The starting design was a 69-residue minibinder directed at a head-tail connector protein from Acidaminococcus, of which the sequence below may be a single domain. All structures and binding outcomes described here were predicted by computation, and none was measured.

Target sequence: MTLDEVKQHLRVEGSEDDALITSEIAAAESYVKDAVSSYATLYAGDAGFKAKADMVMLAIVTNLYEDRVGEKKDMGYIIQSMLHQLSLWEG

Starting design: NESKKRARLESKLKLLKDMYDFLADAYKNTEKKKKKSPKNAEKYEKYLEGGKFDLEILEEYIEEIEAEL

Computed backbone of the complex, before any changes:
């Protein structure tokens, strides 16, 4: 995922948060790489996996960027569930 | 402005629906595994309980966004 693709989803204009969002993208990819031992092979060679991994990384970045306080704290648990399901990917 | 707010809400709604579909499909597969593996049935049942709560929370988020549109 590129910085511009993520900024388009988040509807962020300007460049003030570019370094922050870039760091969040790197963190999101690290979470998926840590959960999926065959990440590089699957991401390059399995279009279905790439689509799901990209969606999960976008969810992680969105959660990190929107820094919400209150009753929606369960998004972190949902993200962990998605990472677990990616780790079980069988192609 | 209203146009940008709507576009942001629509992007977020699409993401939430994609997350829902991913987990719902994964949990349907877990139900099939539970039926085929009596030895592991208790493990799969615990996954399905967590999955129910995940999907309920996503439904609440989706309904909230839809009410704003």
């Amino acid at each position: 995922m590129t910085l511009d693709e993520v900024k388009q989803h988040l509807r962020v204009e300007g460049s003030e948060d570019d370094a922050l969002i870039t760091s969040e993208i790197a963190a999101a990819e690290s979470y998926v790489k840590d959960a999926v031992s065959s990440y590089a092979t699957l991401y390059a060679g399995d279009a279905g996996f790439k689509a799901k991994a990209d969606m999960v990384m976008l969810a992680i970045v969105t959660n990190l960027y929107e820094d919400r306080v209150g009753e929606k704290k369960d998004m972190g648990y949902i993200i962990q569930s998605m990472l677990h399901q990616l780790s079980l990917w069988e192609g | 402005n209203e146009s940008k707010k709507r576009a942001r809400l629509e992007s977020k709604l699409k993401l939430l629906k994609d997350m829902y579909d991913f987990l719902a499909d994964a949990y349907k597969n877990t139900e099939k595994k539970k039926k085929k593996s009596p030895k592991n049935a208790e493990k799969y049942e615990k996954y399905l309980e967590g999955g129910k709560f995940d999907l309920e929370i996503l439904e609440e988020y989706i309904e909230e966004i839809e009410a704003e549109l």

The binder laid two helices against a mostly helical surface. Along helix 1, L15, M19, F22 and L23 covered a largely nonpolar stretch that included the target's M55, L58, A59, M82 and L86. Nearer the binder's N-terminus, S11 rested against target H9, while K4 and K12 formed salt bridges with target E13 and E66, respectively. Helix 2 gathered D54, I57 and L58 around target I78, with D54 also hydrogen-bonding to target S81.

## Step 1: S11->H/L15->Y

With the helix 1 swaps S11->H/L15->Y, the modelled interface deteriorated. L15 had nestled among target H9, M55, L58, A59 and T62, whereas the tyrosine reached only A59. H11 stayed against target H9 and hydrogen-bonded to its backbone, but binder A7 and R8 lost target R11, and K12 lost its salt bridge. Tyrosine may have been too bulky for the leucine's site, although neither swap was tested alone. The starting design remained the baseline.

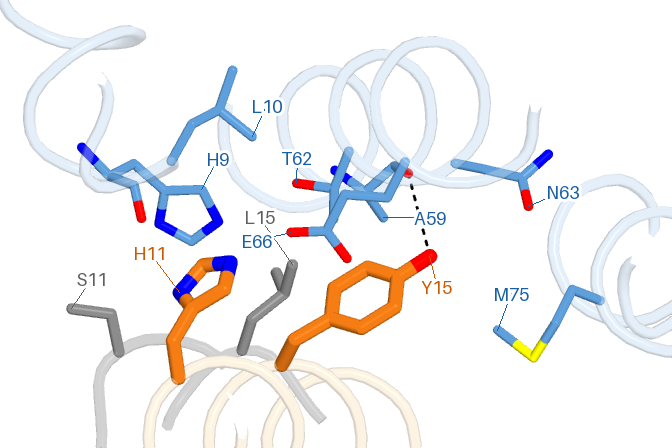
S11->H/L15->Y, with old side chains in gray, new ones in orange, and target H9, L10, A59, T62, N63, E66 and M75 in blue. Only one of the repeated predictions is pictured each time, with dashes for its possible hydrogen bonds; the text counts only contacts that most of the models share.

## Step 2: M19->Q

Predicted binding was improved by M19->Q in helix 1. Glutamine kept the methionine's contacts with target A59 and M82 but gave up M55. Binder D18 now met that target methionine, and L16 reached target M75. A polar side chain of similar length may have let its neighbours settle more closely, though the contacts did not establish the cause. This design became the baseline.

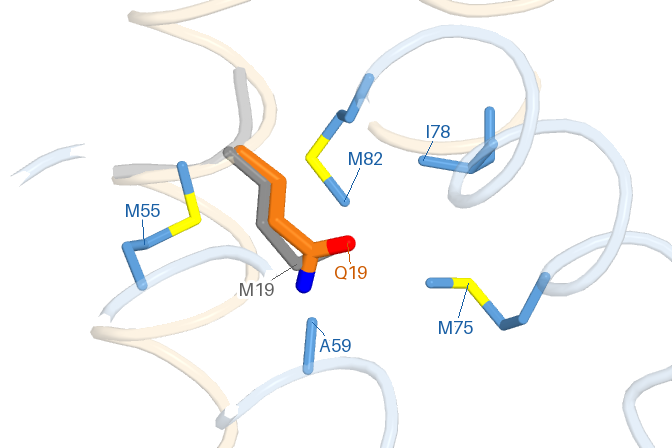
M19->Q beside target M55, A59, M75, I78 and M82.

## Step 3: K36->A/I65->V

K36->A/I65->V left predicted binding essentially unchanged. Neither position 36 in helix 1 nor position 65 in helix 2 touched the target consistently before or after, which probably explains why shorter side chains mattered little. The swaps were not kept.

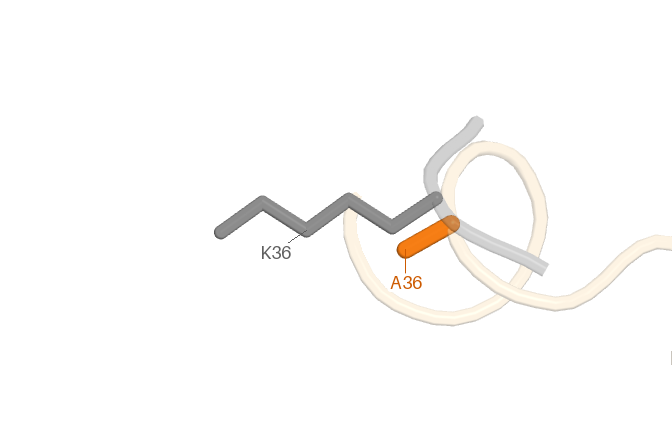
K36->A, with no target residue near enough to be drawn.

## Step 4: S11->T/Y27->N

The S11->T/Y27->N variant was expected to bind about as well as the baseline. In the baseline, S11 touched target H9 and hydrogen-bonded to target R11; threonine bonded to the H9 backbone instead. Farther along helix 1, Y27 had only grazed target S81 and Q85, and asparagine made no lasting contact. Binder Q19 also lost target A59. One hydrogen bond may have compensated for the other, and neither swap was carried forward.

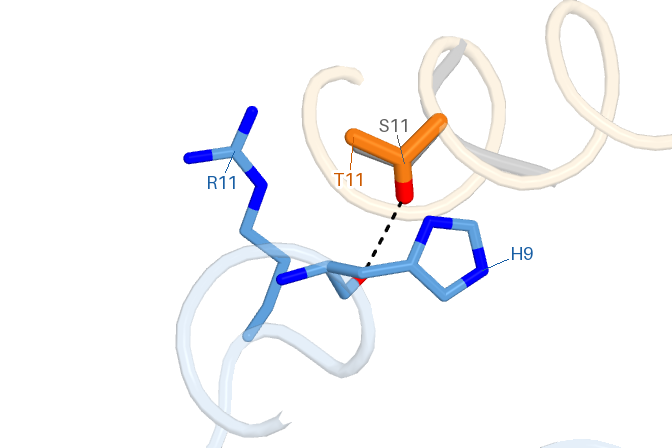
S11->T next to target H9 and R11.

## Step 5: L15->T/Y61->D

Predicted binding was greatly reduced by L15->T/Y61->D. The smaller, more polar threonine held none of the leucine's contacts with target H9, M55, L58 and A59. In helix 2, Y61 had lain against target K72 and M75, whereas aspartate formed a salt bridge with target K73. Binder R8 also gained a salt bridge, to target E71. The new charge pairs apparently could not replace the nonpolar contact lost at the swapped positions, and the baseline stood.

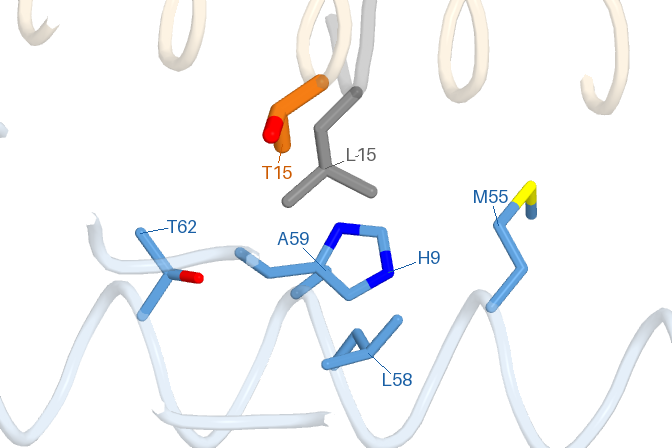
L15->T among target H9, M55, L58, A59 and T62.

## Step 6: L23->F

The single swap L23->F made the modelled interface deteriorate sharply. The ring kept this helix 1 position's contacts with target S81 and M82 and added I78 and Q85, while binder D25 gained a salt bridge to target K52. However, binder D18, Q19 and I57 parted from target M55, A59 and D74, respectively. The larger side chain may have propped the surfaces apart, gaining local contact at its neighbours' expense. Leucine was retained.

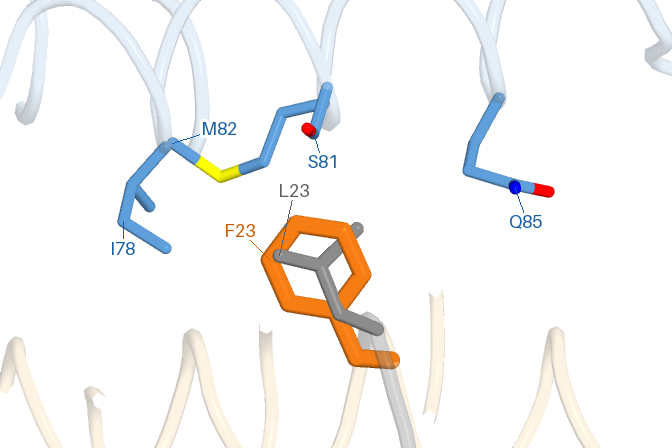
L23->F facing target I78, S81, M82 and Q85.

## Step 7: S11->N

After S11->N, predicted binding held level. Asparagine still touched target H9 and replaced the serine's hydrogen bond to target R11 with bonds to the backbone of target Q8 and H9. Together with step 4, this suggested that several small polar side chains could find a partner here. The baseline kept serine.

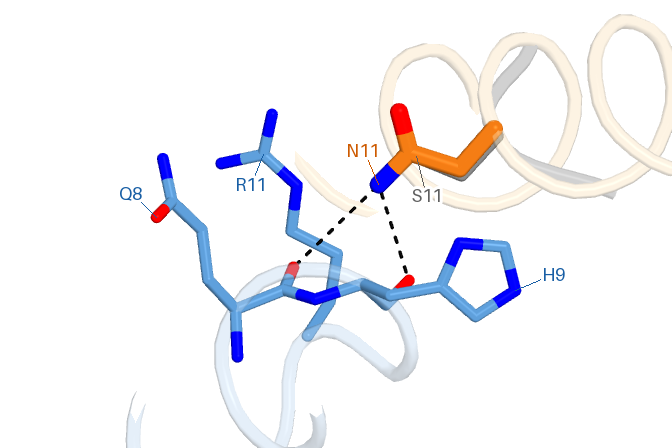
S11->N alongside target Q8, H9 and R11.

## Step 8: D54->Y

D54->Y in helix 2 was expected to give a weaker binder. Aspartate had touched target I78 and hydrogen-bonded to target S81. Tyrosine spread across target Y77, I78 and S81 without that bond, so the broader contact seemed a poor exchange for a short, well-placed hydrogen-bond acceptor. The swap was dropped.

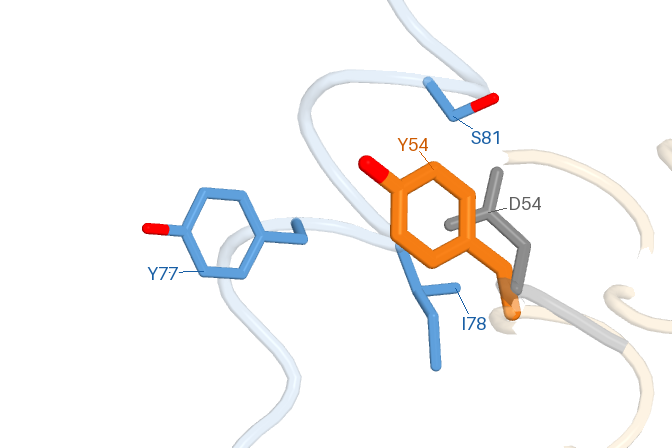
D54->Y beside target Y77, I78 and S81.

## Step 9: L15->P/D18->N

The modelled interface deteriorated severely with L15->P/D18->N. Proline made no stable contact in the leucine's site, and N18 only brushed target M55, against which D18 had rested. Binder K4, R8 and S11 also lost interactions with the target loop bearing R11 and E13, despite gains for helix 2 around target K73 and D74. Proline lacks a backbone amide hydrogen and may have distorted helix 1 as well as vacating the site. Both swaps were discarded.

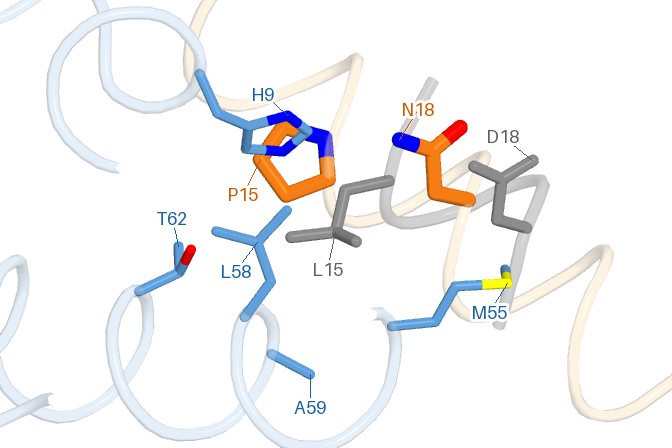
L15->P/D18->N with target H9, M55, L58, A59 and T62.

## Step 10: L15->T/L58->Y

The design carrying L15->T/L58->Y was expected to be a much weaker binder. It could not be placed reliably on the target, so its new contacts were unknown. Binder L15 had occupied the site around target M55 and A59, and binder L58 had leaned on target I78. Disturbing a nonpolar contact on each helix at once was a plausible cause. The baseline was unchanged.

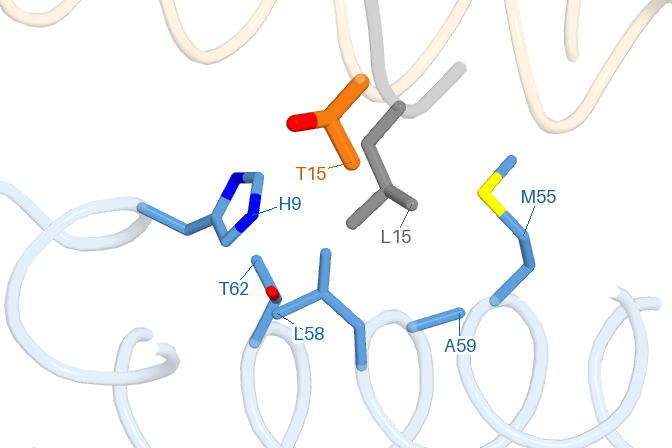
L15->T shown with target H9, M55, L58, A59 and T62.

## Step 11: K12->H/A26->L

K12->H/A26->L, both in helix 1, reduced predicted binding substantially. Histidine, shorter than lysine and usually neutral, lost the salt bridge to target E66 and only skimmed that residue and target T62. L26 touched target Q85 as alanine had. Binder L15 gained target T62 but lost M55 and A59, hinting that the salt bridge helped position the helix, although added bulk at position 26 could also have shifted it. Neither swap was kept.

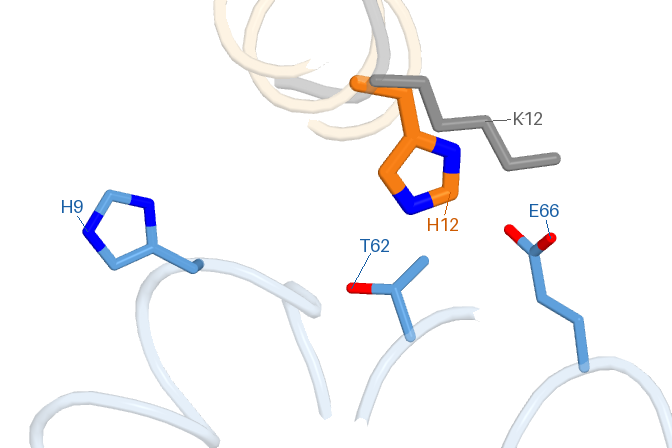
K12->H near target H9, T62 and E66.

## Step 12: D54->I

With D54->I, predicted binding was sharply reduced. No dependable bound arrangement emerged. Isoleucine could not supply the aspartate's hydrogen bond to target S81, and its branching close to the backbone may have fitted less easily beside target I78 than tyrosine did. Aspartate stayed in the baseline.

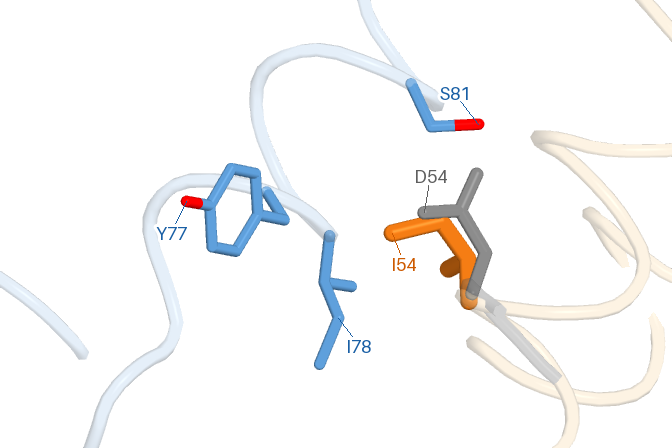
D54->I with target Y77, I78 and S81.

## Step 13: Q19->M/G51->L

Q19->M/G51->L made no appreciable difference to predicted binding. The restored methionine met target M55 and M75 as well as A59 and M82, while binder L16 and D18 lost the contacts gained in step 2. Position 51 in helix 2 had no regular target partner as either glycine or leucine, but nearby Y47 gained a hydrogen bond to target Q85. Given step 2, L51 may have indirectly offset a cost of methionine, though it was never tested alone. The baseline kept Q19 and G51.

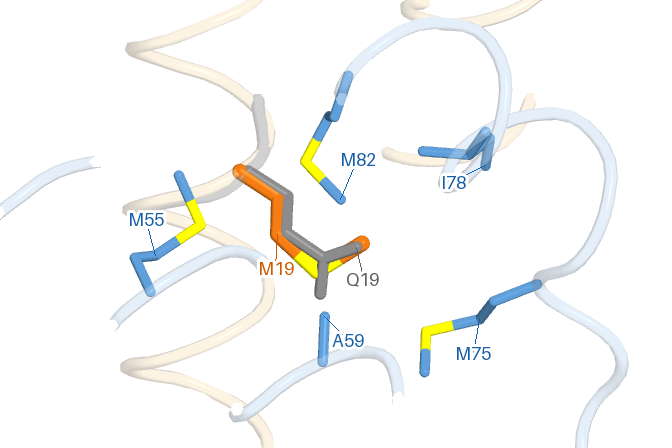
Q19->M among target M55, A59, M75, I78 and M82.

## Step 14: L23->E

A far weaker binder was expected from L23->E. Glutamate hydrogen-bonded to target S81 but lost the leucine's close fit against S81 and M82, and binder I57 lost target D74. Placing a charge beside the target's methionine was probably costly. With step 6, this pointed to a need for both nonpolar character and moderate size, and L23 remained.

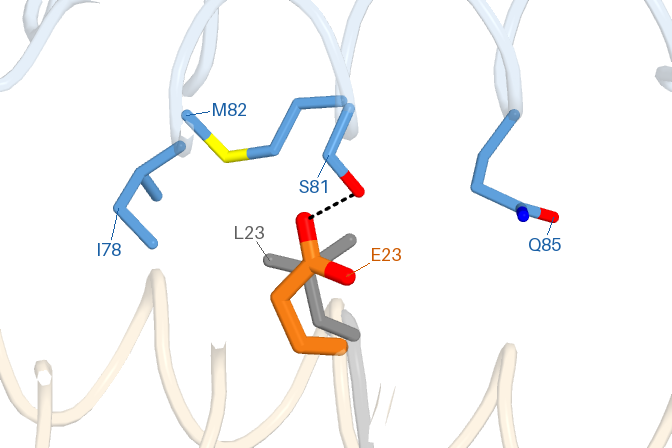
L23->E opposite target I78, S81, M82 and Q85.

## Step 15: K33->F

Following K33->F, late in helix 1, the modelled interface deteriorated greatly. Lysine had made only glancing contact with target E90, and phenylalanine had no consistent partner. The swap may have removed a loose electrostatic attraction or left a nonpolar ring exposed, but the contacts did not explain so large a loss. It was not adopted.

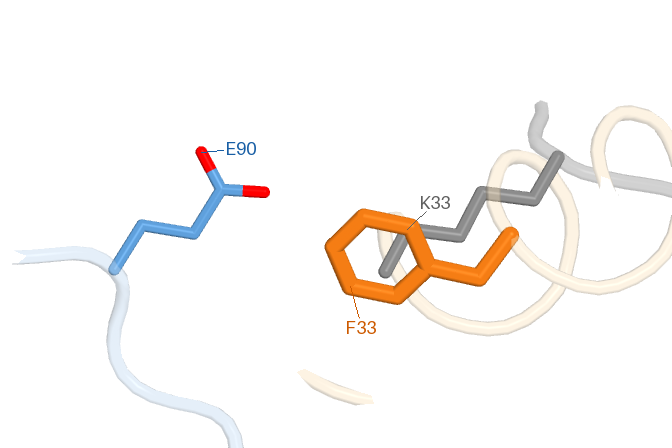
K33->F near target E90.

## Step 16: K12->E/L58->K

Predicted binding was heavily reduced with K12->E/L58->K. The variant had no trustworthy placement, leaving only the old contacts to interpret. Glutamate at position 12 would face a like charge in target E66, and lysine at binder position 58 would bring a charge to the nonpolar target I78. Either could have been responsible, and both were left behind.

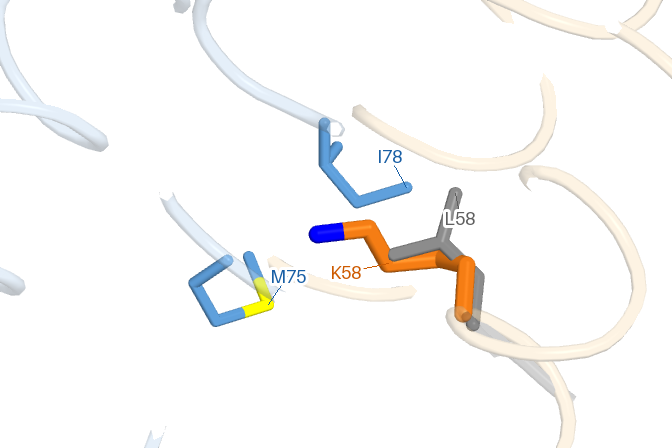
L58->K, with the variant overlaid on the baseline's pose beside target M75 and I78.

## Step 17: R8->K/Y47->E

With R8->K/Y47->E, the modelled interface improved. In helix 1, K8 lay against target R11 just as arginine had. In helix 2, Y47 had been in marginal contact with target H84, and glutamate did not engage the target. A smaller cation beside target R11 or a more polar binder surface might have helped, but the contacts offered no clear explanation and neither swap was isolated. Both entered the new baseline.

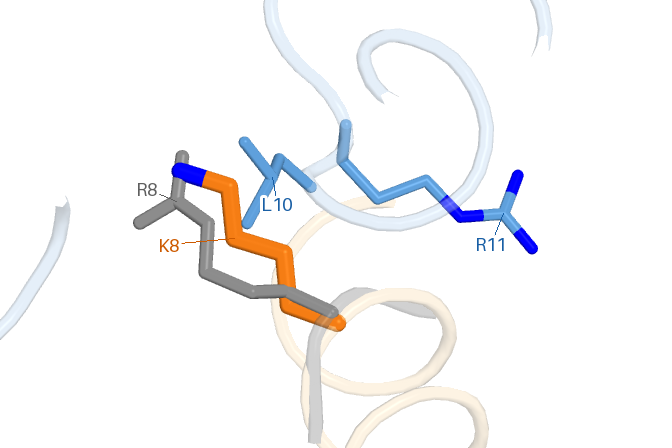
R8->K beside target L10 and R11.

## Step 18: K12->V/L15->E

K12->V/L15->E was expected to yield a much weaker binder than the new baseline. Its position on the target was too uncertain for contacts to be read. Valine could not maintain the salt bridge to target E66, and glutamate would put a charge where leucine had met target M55, L58 and A59. Both changes were plausibly harmful, and neither was retained.

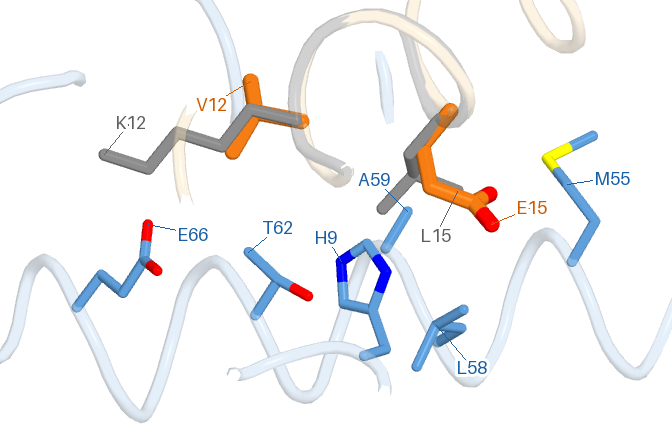
K12->V/L15->E, superimposed on the baseline's pose, with target H9, M55, L58, A59, T62 and E66.

## Step 19: D54->V

D54->V brought a large reduction in predicted binding. As with isoleucine, no reliable complex was obtained. Valine likewise branches near the backbone and has no side-chain group to hydrogen-bond with target S81, supporting the inference from step 12. The baseline kept D54.

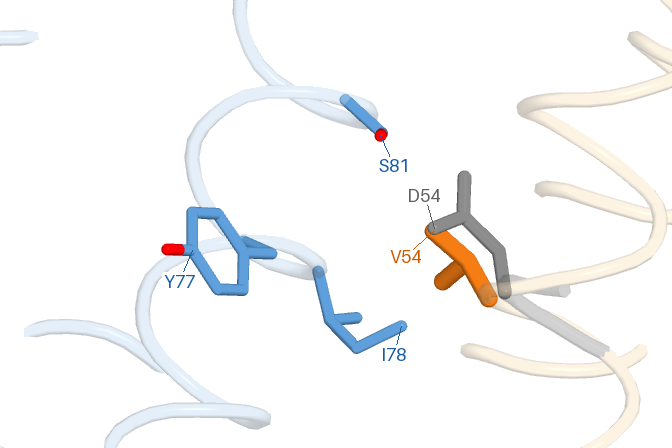
D54->V, placed in the baseline's pose, next to target Y77, I78 and S81.

## The resulting design and the target's preferences

The best design came from step 17 and differed from the start by R8->K/M19->Q/Y47->E. It was expected to be a far stronger binder than the starting design, and its interface was predicted with confidence.

Final design: NESKKRAKLESKLKLLKDQYDFLADAYKNTEKKKKKSPKNAEKYEKELEGGKFDLEILEEYIEEIEAEL

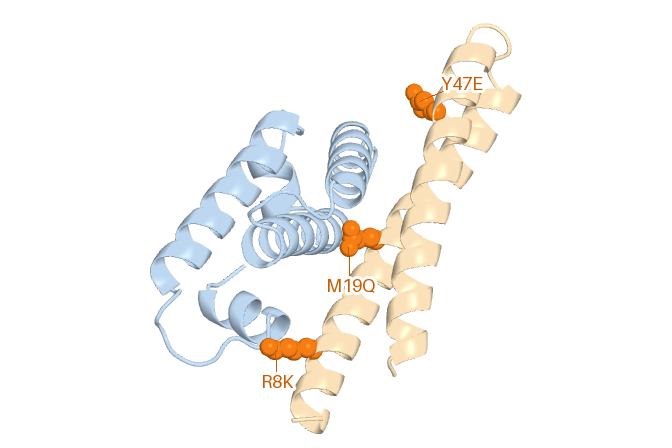
The whole final complex, with the target in pale blue, the binder in pale orange and the side chains changed by R8->K/M19->Q/Y47->E as orange spheres.

The predictions favored a nonpolar core of moderately sized side chains, with binder L15 against target H9, M55, L58 and A59, binder L23 against target S81 and M82, and binder I57 and L58 against target I78. The evidence was most direct for L23, since binder L15 and L58 were only changed alongside other positions. I57 was never varied, nor was F22, which spanned target K52, M55, M82, Q85 and L86.

Around that core, the predictions favored a short hydrogen-bond acceptor, D54, for target S81 and, on the evidence of paired swaps, a positive K12 for target E66. They also favored keeping K33, which formed a salt bridge with target E90 in the final model, along with Q19 and the K8/E47 pair. Binder position 11 tolerated small polar alternatives.

The modelled results argued against an aromatic or acidic residue at binder position 23, a nonpolar branched or aromatic one at 54, and phenylalanine at 33. Every variant that replaced binder K12, L15 or L58 also had reduced predicted binding. At positions 23 and 54, larger side chains touched more of the target and still fared worse, so the predictions favored matching size and chemistry over simply adding contact.